Student: What is the target?

Tutor: Unc-45 myosin chaperone B from Clupeocephala, a group of bony fishes, or possibly one domain of it.

Student: I have this target sequence: MTMGEIADPVQLKDEGNKHFQAGEIDKAIECYTKAIKFSKDKKALAVIYRNRSACFLKKVRILYTLQAYIKHILFQH

The starting antibody Fv, numbered sequentially along each chain, is: VH: QVQLQESGPGLVAPSQSLSITCTVSGFSLTSYPVNWVRQPPGKGLEWLGMIKPGGSTSYNSALKSRLSISKDNSKSQVFLKMNSLHTDDTARYYCARSNKVSFDYWGQGTTLTVSS VL: DIVLTQSPASLSASVGETVTITCRASGNIYYVLAWYQQKQGKSPQLLVYYSFMLQDGVPSRFSGSGSGTQYSLKINSLQPDDFGSYYCQHLSRSSATFGGGTKLEIK

This is the structural model for those sequences.
Amino acid sequence: MTMGEIADPVQLKDEGNKHFQAGEIDKAIECYTKAIKFSKDKKALAVIYRNRSACFLKKVRILYTLQAYIKHILFQH
Amino acid sequence: QVQLQESGPGLVAPSQSLSITCTVSGFSLTSYPVNWVRQPPGKGLEWLGMIKPGGSTSYNSALKSRLSISKDNSKSQVFLKMNSLHTDDTARYYCARSNKVSFDYWGQGTTLTVSS
Amino acid sequence: DIVLTQSPASLSASVGETVTITCRASGNIYYVLAWYQQKQGKSPQLLVYYSFMLQDGVPSRFSGSGSGTQYSLKINSLQPDDFGSYYCQHLSRSSATFGGGTKLEIK
């Protein structure tokens, strides 16, 4: 079954959730963004947007963690 | 289908060792960590330790000296060993798969009774 | 190590009521908090991960919220099947820890 046959927003959201759980954040964003594009239900859209925001929160946390680690190494010599 | 199943001796005397096996199916032990959790009768959940896909382990610091977790990837089995058993070790023992954020699949658990 | 303090330890409620269970972390856990339901005699089942994301198949009357050190699970319109124990959990790369649990009983 190809990705073109899975144009159902619910299935795309569920696939995004699986990628998020696996730590595959960019793939999760891609799935959620496609789900948003094909979704017409306001309640479903709110859930998908909230789930996609979790991806961005996690990316920001990863960046801050890496930045703090680099600062620690630089100050320790 | 992802499944985990624990098997163990059921009843063990104090001071002896426990050995419990978690047999998994529907996923590879090279892709997901497996965790051990216990629950004494009527009490809460206590994490015991984990084994990661690469084979490294981590343990509950309070129990670390008595615990050993290992696995056989080819048999899809994870092993929990606990030495120097006390009656306080009486509990239901679970294995659970983790992903990056949660324990998404649990076995049904196996009961261990430590009694003279 | 992160310690999770879950409250209340027990709670009585009627079908149709709304209840909230809280979980406080000893340090910032950055949304990495899961909620589990355990019915009598059964294994725990995942309800919520990453503070607010609902596991597939869990009814929308369950919701999670919180950030930093303060997290909550809310159950709207309690059903008979919702009675049991609830646990919060924080998972890191090298450890996991559970809250002490909340027993939800029918009033």

Where is the site?

Tutor: On a mostly helical surface, including target residues Asp14 to Gly23 and Arg50 to Arg61. Every structure and outcome here is computed, and none is measured in a laboratory. Each mutant is compared with the template, the best design so far.

Student: What happens with light-chain Tyr50 to Trp?

Tutor: It ranks far lower. This CDR-L2 tyrosine rests against target Phe20 and Ala54, and the mutant cannot be placed reliably on the target. The larger indole may not fit there.

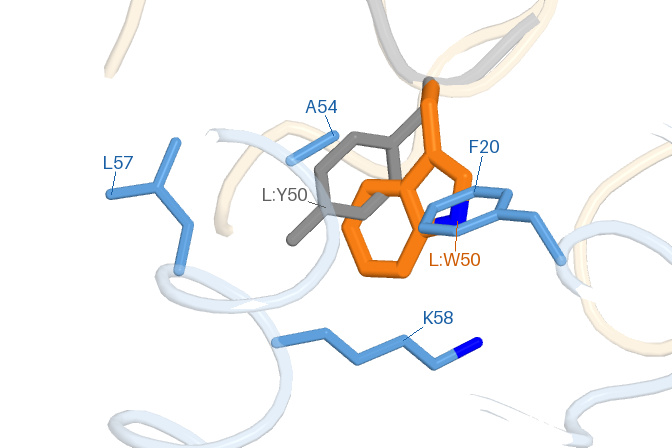
Light-chain Tyr50 to Trp is overlaid on the template's pose near target Phe20 and Ala54, with the old side chain gray, the new one orange and target residues blue. Here and below, any dashes link polar atoms that lie close in one sampled model; some don't hold up in repeat predictions, and the text doesn't count them.

Student: And light-chain Tyr30 to Glu, Tyr31 to Asp and Met53 to Phe together?

Tutor: That mutant outperforms in silico and becomes the template. In CDR-L1, Glu30 keeps the tyrosine's contact with target Arg61 and adds a backbone hydrogen bond to it, while Asp31 trades contact with target Leu57 for a salt bridge to Arg61. In CDR-L2, Phe53 touches target Phe20 and Asn51, as methionine did, plus Ala54. Light-chain Tyr50 also gains a hydrogen bond to Arg61, while light-chain Tyr49 loses touch with Phe20. Charge pairing and fuller packing may both help, but their shares are unknown.

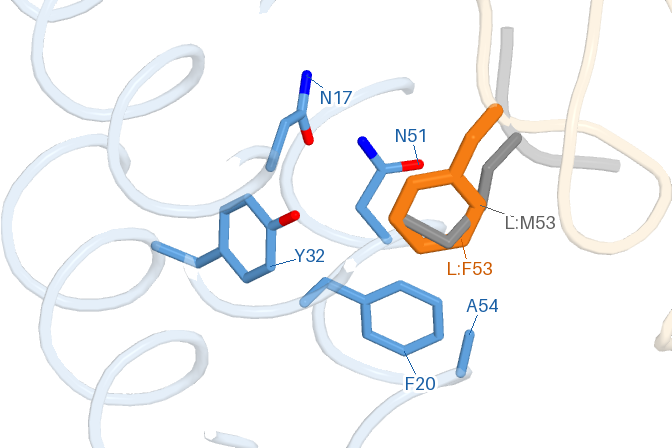
Light-chain Met53 to Phe is shown with target Phe20, Asn51 and Ala54.

Student: What about light-chain Tyr49 to Asn with Gln55 to Asn?

Tutor: The pair ranks much worse. Framework Tyr49 and CDR-L2 Gln55 both hydrogen-bond to target Gln21 in the template, and the mutant's docking is uncertain. Asparagine is polar too, but may be too short at either position.

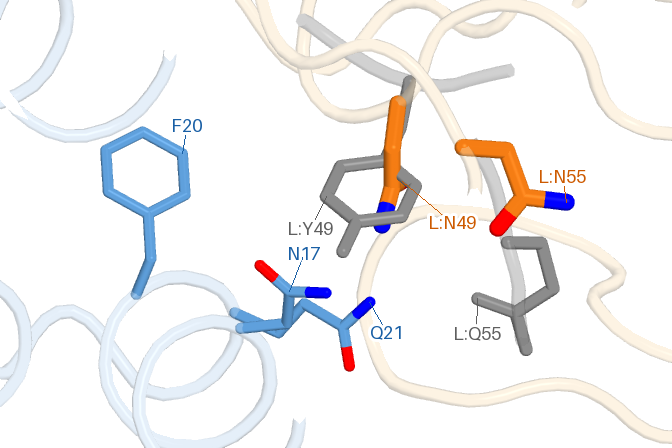
Light-chain Tyr49 to Asn and Gln55 to Asn appear with target Asn17, Phe20 and Gln21.

Student: Heavy-chain Ser102 to Asn with light-chain Asp31 to Phe?

Tutor: This is predicted to be strongly deleterious, with no dependable binding mode. Ser102, in CDR-H3, has no stable target contact, whereas Asp31 pairs with target Arg61. Phenylalanine cannot form that salt bridge, which is the likelier cause, though neither substitution is tested alone.

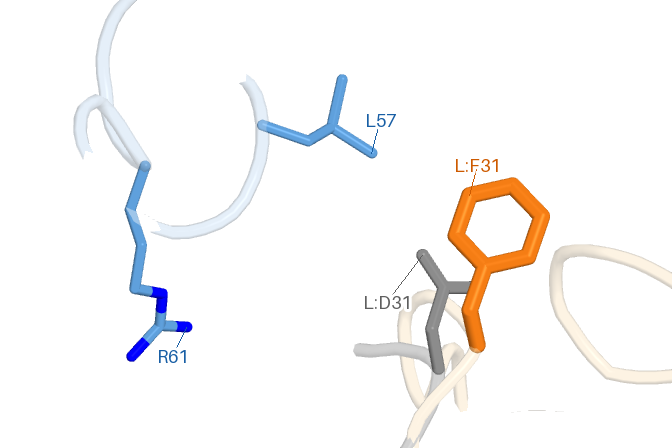
Light-chain Asp31 to Phe is drawn with target Leu57 and Arg61.

Student: How does heavy-chain Lys100 to Met fare?

Tutor: It underperforms in silico. In CDR-H3, methionine keeps lysine's backbone-to-backbone hydrogen bond with target Gln21 and its contacts with Gln21 and Ala22, and even reaches Gly23. The contacts do not explain the drop.

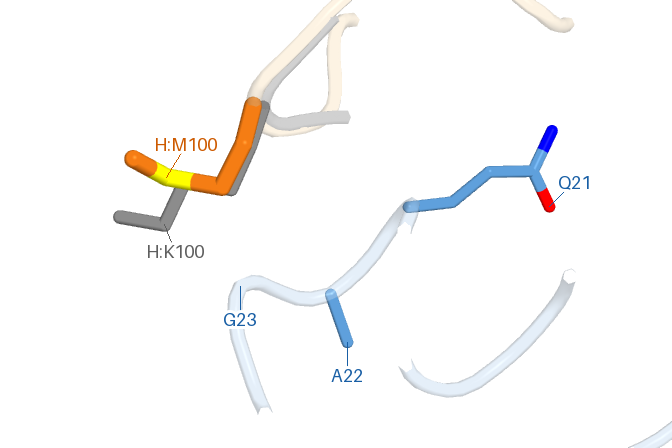
Heavy-chain Lys100 to Met is shown beside target Gln21, Ala22 and Gly23.

Student: Suppose we combine light-chain Glu30 to Lys, Asp31 to His and Leu54 to Phe?

Tutor: The mutant ranks far lower, and its position on the target is unresolved. Both acids beside target Arg61 are gone, and lysine could repel that arginine. Leu54, in CDR-L2, only grazes target Asn17, but the bulkier phenylalanine may also contribute.

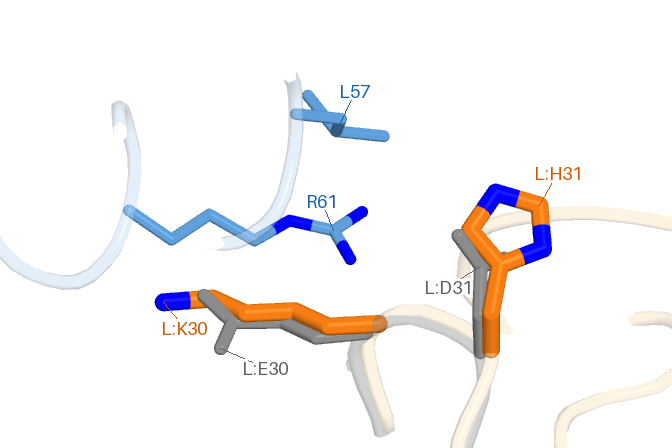
Light-chain Glu30 to Lys and Asp31 to His are overlaid on the template's pose near target Leu57 and Arg61.

Student: Heavy-chain Val101 to Leu?

Tutor: This is predicted to be neutral, so the template stays. The CDR-H3 valine touches target Gln21; leucine also reaches Phe20, and light-chain Tyr50 picks up target Lys58. There seems to be room for a larger side chain, without any benefit.

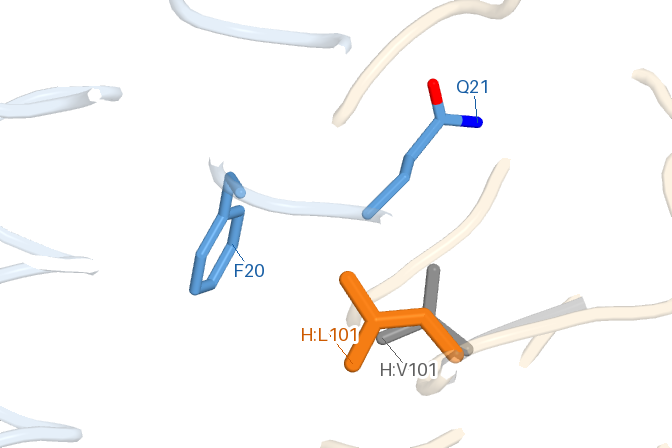
Heavy-chain Val101 to Leu appears with target Phe20 and Gln21.

Student: What of light-chain Gln55 to Ile with Asp56 to Thr?

Tutor: It underperforms badly in silico, with no trustworthy placement. Threonine removes a CDR-L2 negative charge close to target Asp14, which should be welcome. Isoleucine, however, cannot reproduce glutamine's hydrogen bond to target Gln21, and that loss may dominate.

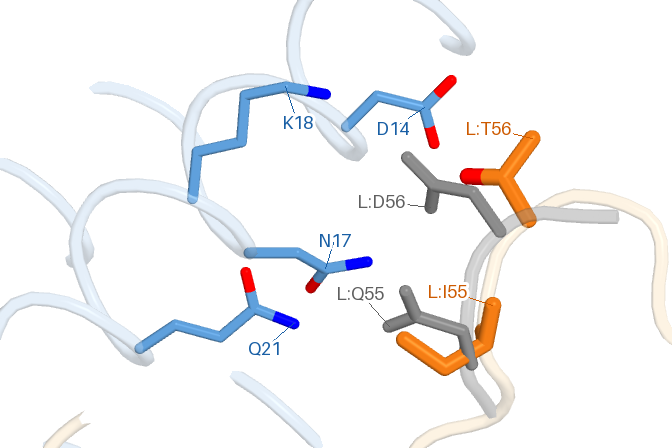
Light-chain Gln55 to Ile and Asp56 to Thr are overlaid on the template's pose near target Asp14 and Gln21.

Student: And light-chain Tyr49 to Phe with Asp56 to Leu?

Tutor: These rank higher, and both carry forward into the template. Phe49 gives up the hydroxyl's hydrogen bond to target Gln21, but its ring lies against Asn17, Phe20 and Gln21. Leu56 makes contact with target Asp14 without the like charge. Relieved repulsion, broader ring contact or both could account for the gain.

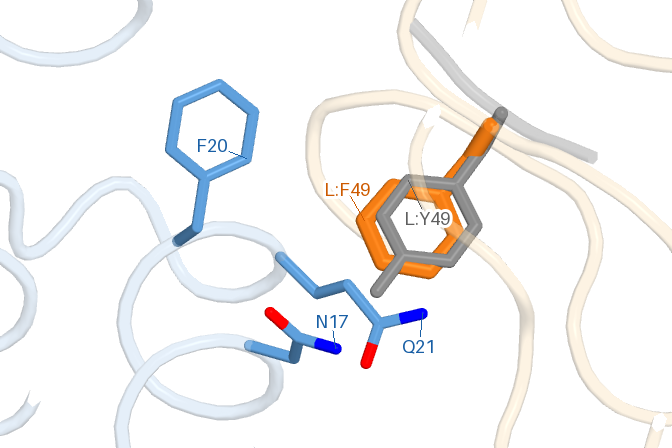
Light-chain Tyr49 to Phe is drawn with target Asn17, Phe20 and Gln21.

Student: How about heavy-chain Asn99 to Ser with light-chain Tyr50 to Arg and Phe52 to Val?

Tutor: The combination ranks much worse and has no reliably predicted arrangement. In the template, CDR-H3 Asn99 touches target Gln21, while the two CDR-L2 rings cover target Phe20, Arg50 and Ala54. Losing those rings and adding a positive charge near target Arg61 could each hurt.

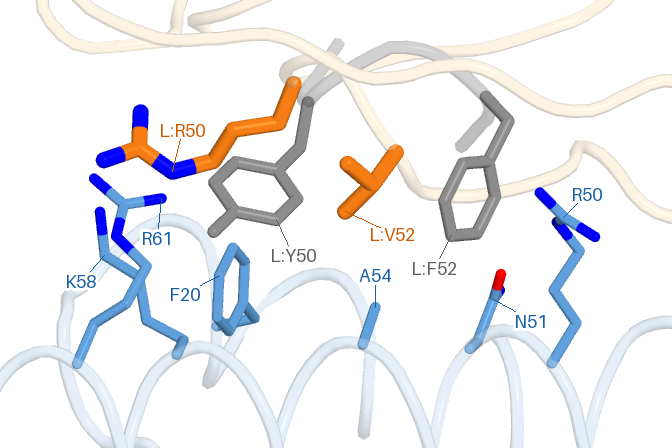
Light-chain Tyr50 to Arg and Phe52 to Val are shown with target Phe20, Arg50, Ala54 and Arg61.

Student: Heavy-chain Lys100 to Ile with light-chain Phe52 to Ser?

Tutor: The effect is predicted to be strongly deleterious. Ile100 keeps the backbone hydrogen bond with target Gln21 and swaps contact with Ala22 for Gly23. Ser52 still touches target Arg50 and hydrogen-bonds to it through the backbone, but loses Ala54. The missing ring is a plausible cause, as is another hydrophobic residue at heavy-chain 100.

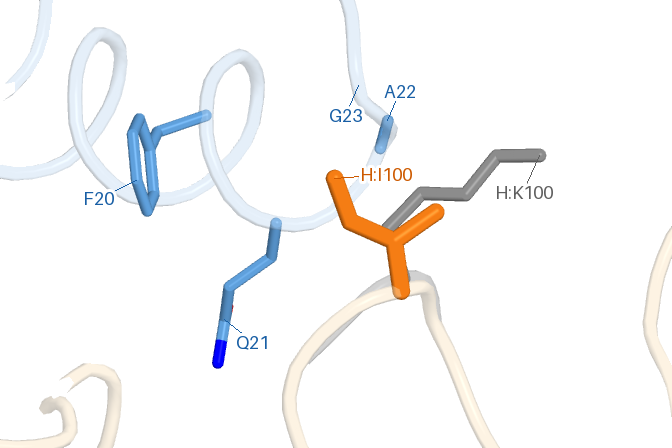
Heavy-chain Lys100 to Ile appears with target Gln21, Ala22 and Gly23.

Student: What does heavy-chain Lys100 to Ser do alone?

Tutor: It ranks about level with the template, which is retained. Serine loses lysine's packing against target Gln21 and Ala22, but keeps the backbone pairing and adds a hydrogen bond to Gln21's backbone. Lysine's charge therefore looks dispensable, and the position may simply prefer polar residues.

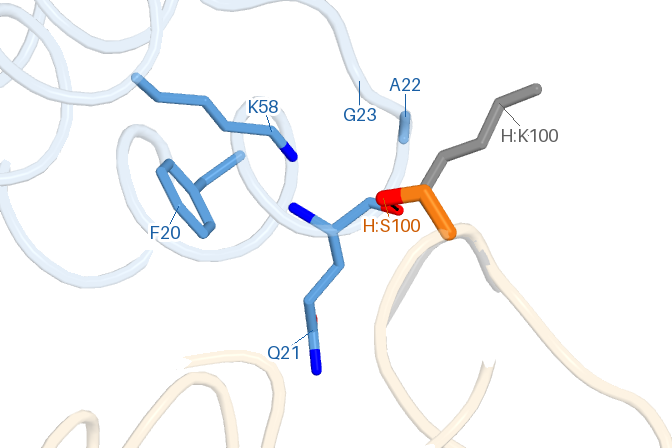
Heavy-chain Lys100 to Ser is drawn beside target Gln21 and Ala22.

Student: And light-chain Gln55 to Asp?

Tutor: It ranks far worse, with no settled docking. Aspartate is shorter, charged and lacks glutamine's hydrogen-bond donor, so it probably cannot maintain the link to target Gln21. This single substitution shows the position's sensitivity, which could also explain the asparagine and isoleucine mutants.

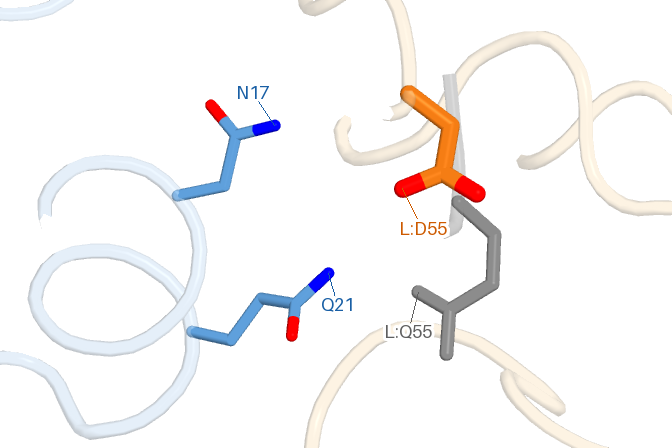
Light-chain Gln55 to Asp is shown with target Asn17 and Gln21.

Student: Light-chain Val32 to Asp?

Tutor: That is predicted to be beneficial, and it joins the template. The CDR-L1 valine has no lasting target contact, whereas aspartate forms a salt bridge with target Lys58, which light-chain Tyr50 now touches too. The gain belongs to this one substitution and probably comes from the charge pairing.

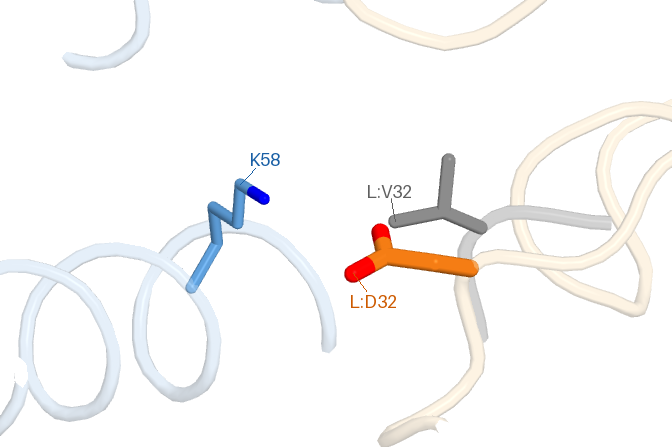
Light-chain Val32 to Asp appears with target Lys58.

Student: What about heavy-chain Gly54 to Tyr with light-chain Ser92 to Asp and Ser94 to Pro?

Tutor: The ranking is essentially unchanged, and none is adopted. These CDR-H2 and CDR-L3 positions make no consistent target contact before or after, which probably explains the indifference.

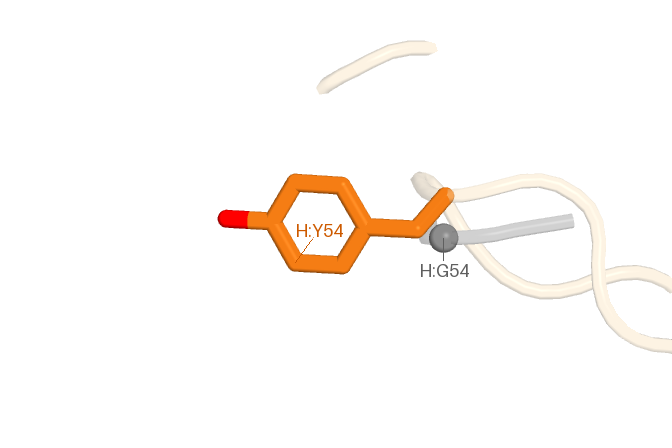
Heavy-chain Gly54 to Tyr is shown with no target residue close enough to draw.

Student: Which design is best overall?

Tutor: The one with light-chain Glu30, Asp31, Asp32, Phe49, Phe53 and Leu56. It ranks far higher than the start, and its interface is confidently predicted.

Its sequence is: VH: QVQLQESGPGLVAPSQSLSITCTVSGFSLTSYPVNWVRQPPGKGLEWLGMIKPGGSTSYNSALKSRLSISKDNSKSQVFLKMNSLHTDDTARYYCARSNKVSFDYWGQGTTLTVSS VL: DIVLTQSPASLSASVGETVTITCRASGNIEDDLAWYQQKQGKSPQLLVFYSFFLQLGVPSRFSGSGSGTQYSLKINSLQPDDFGSYYCQHLSRSSATFGGGTKLEIK

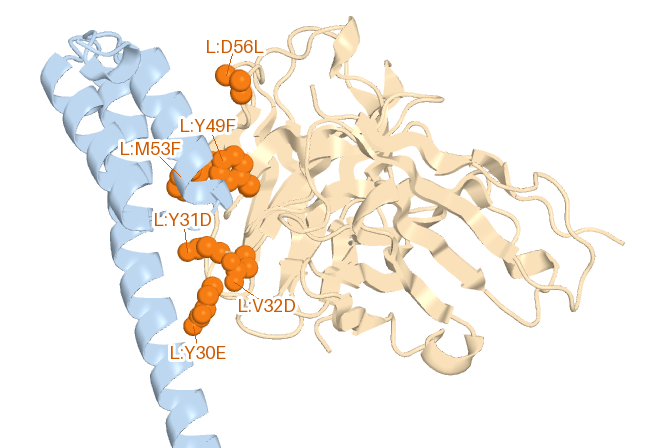
The final complex has the target in pale blue, the binder in pale orange and side chains that differ from the start as orange spheres.

Student: So what does this target want from a binder?

Tutor: The predictions favor acidic residues at light-chain 30 to 32, facing target Lys58 and Arg61, with the clearest evidence for Asp32. They favor aromatic rings at light-chain 49, 50, 52 and 53 over the patch around target Phe20 and Ala54, and an uncharged residue such as leucine at light-chain 56, beside target Asp14. Target Gln21 is held by the light-chain Gln55 side chain and the backbone of heavy-chain 100, where lysine or serine serves, flanked by heavy-chain Asn99 and Val101.

They disfavor replacing light-chain Gln55, putting tryptophan at light-chain 50 or using methionine at heavy-chain 100. Less certainly, since the evidence comes from combined substitutions, they argue against removing the rings or placing positive charge near target Arg61.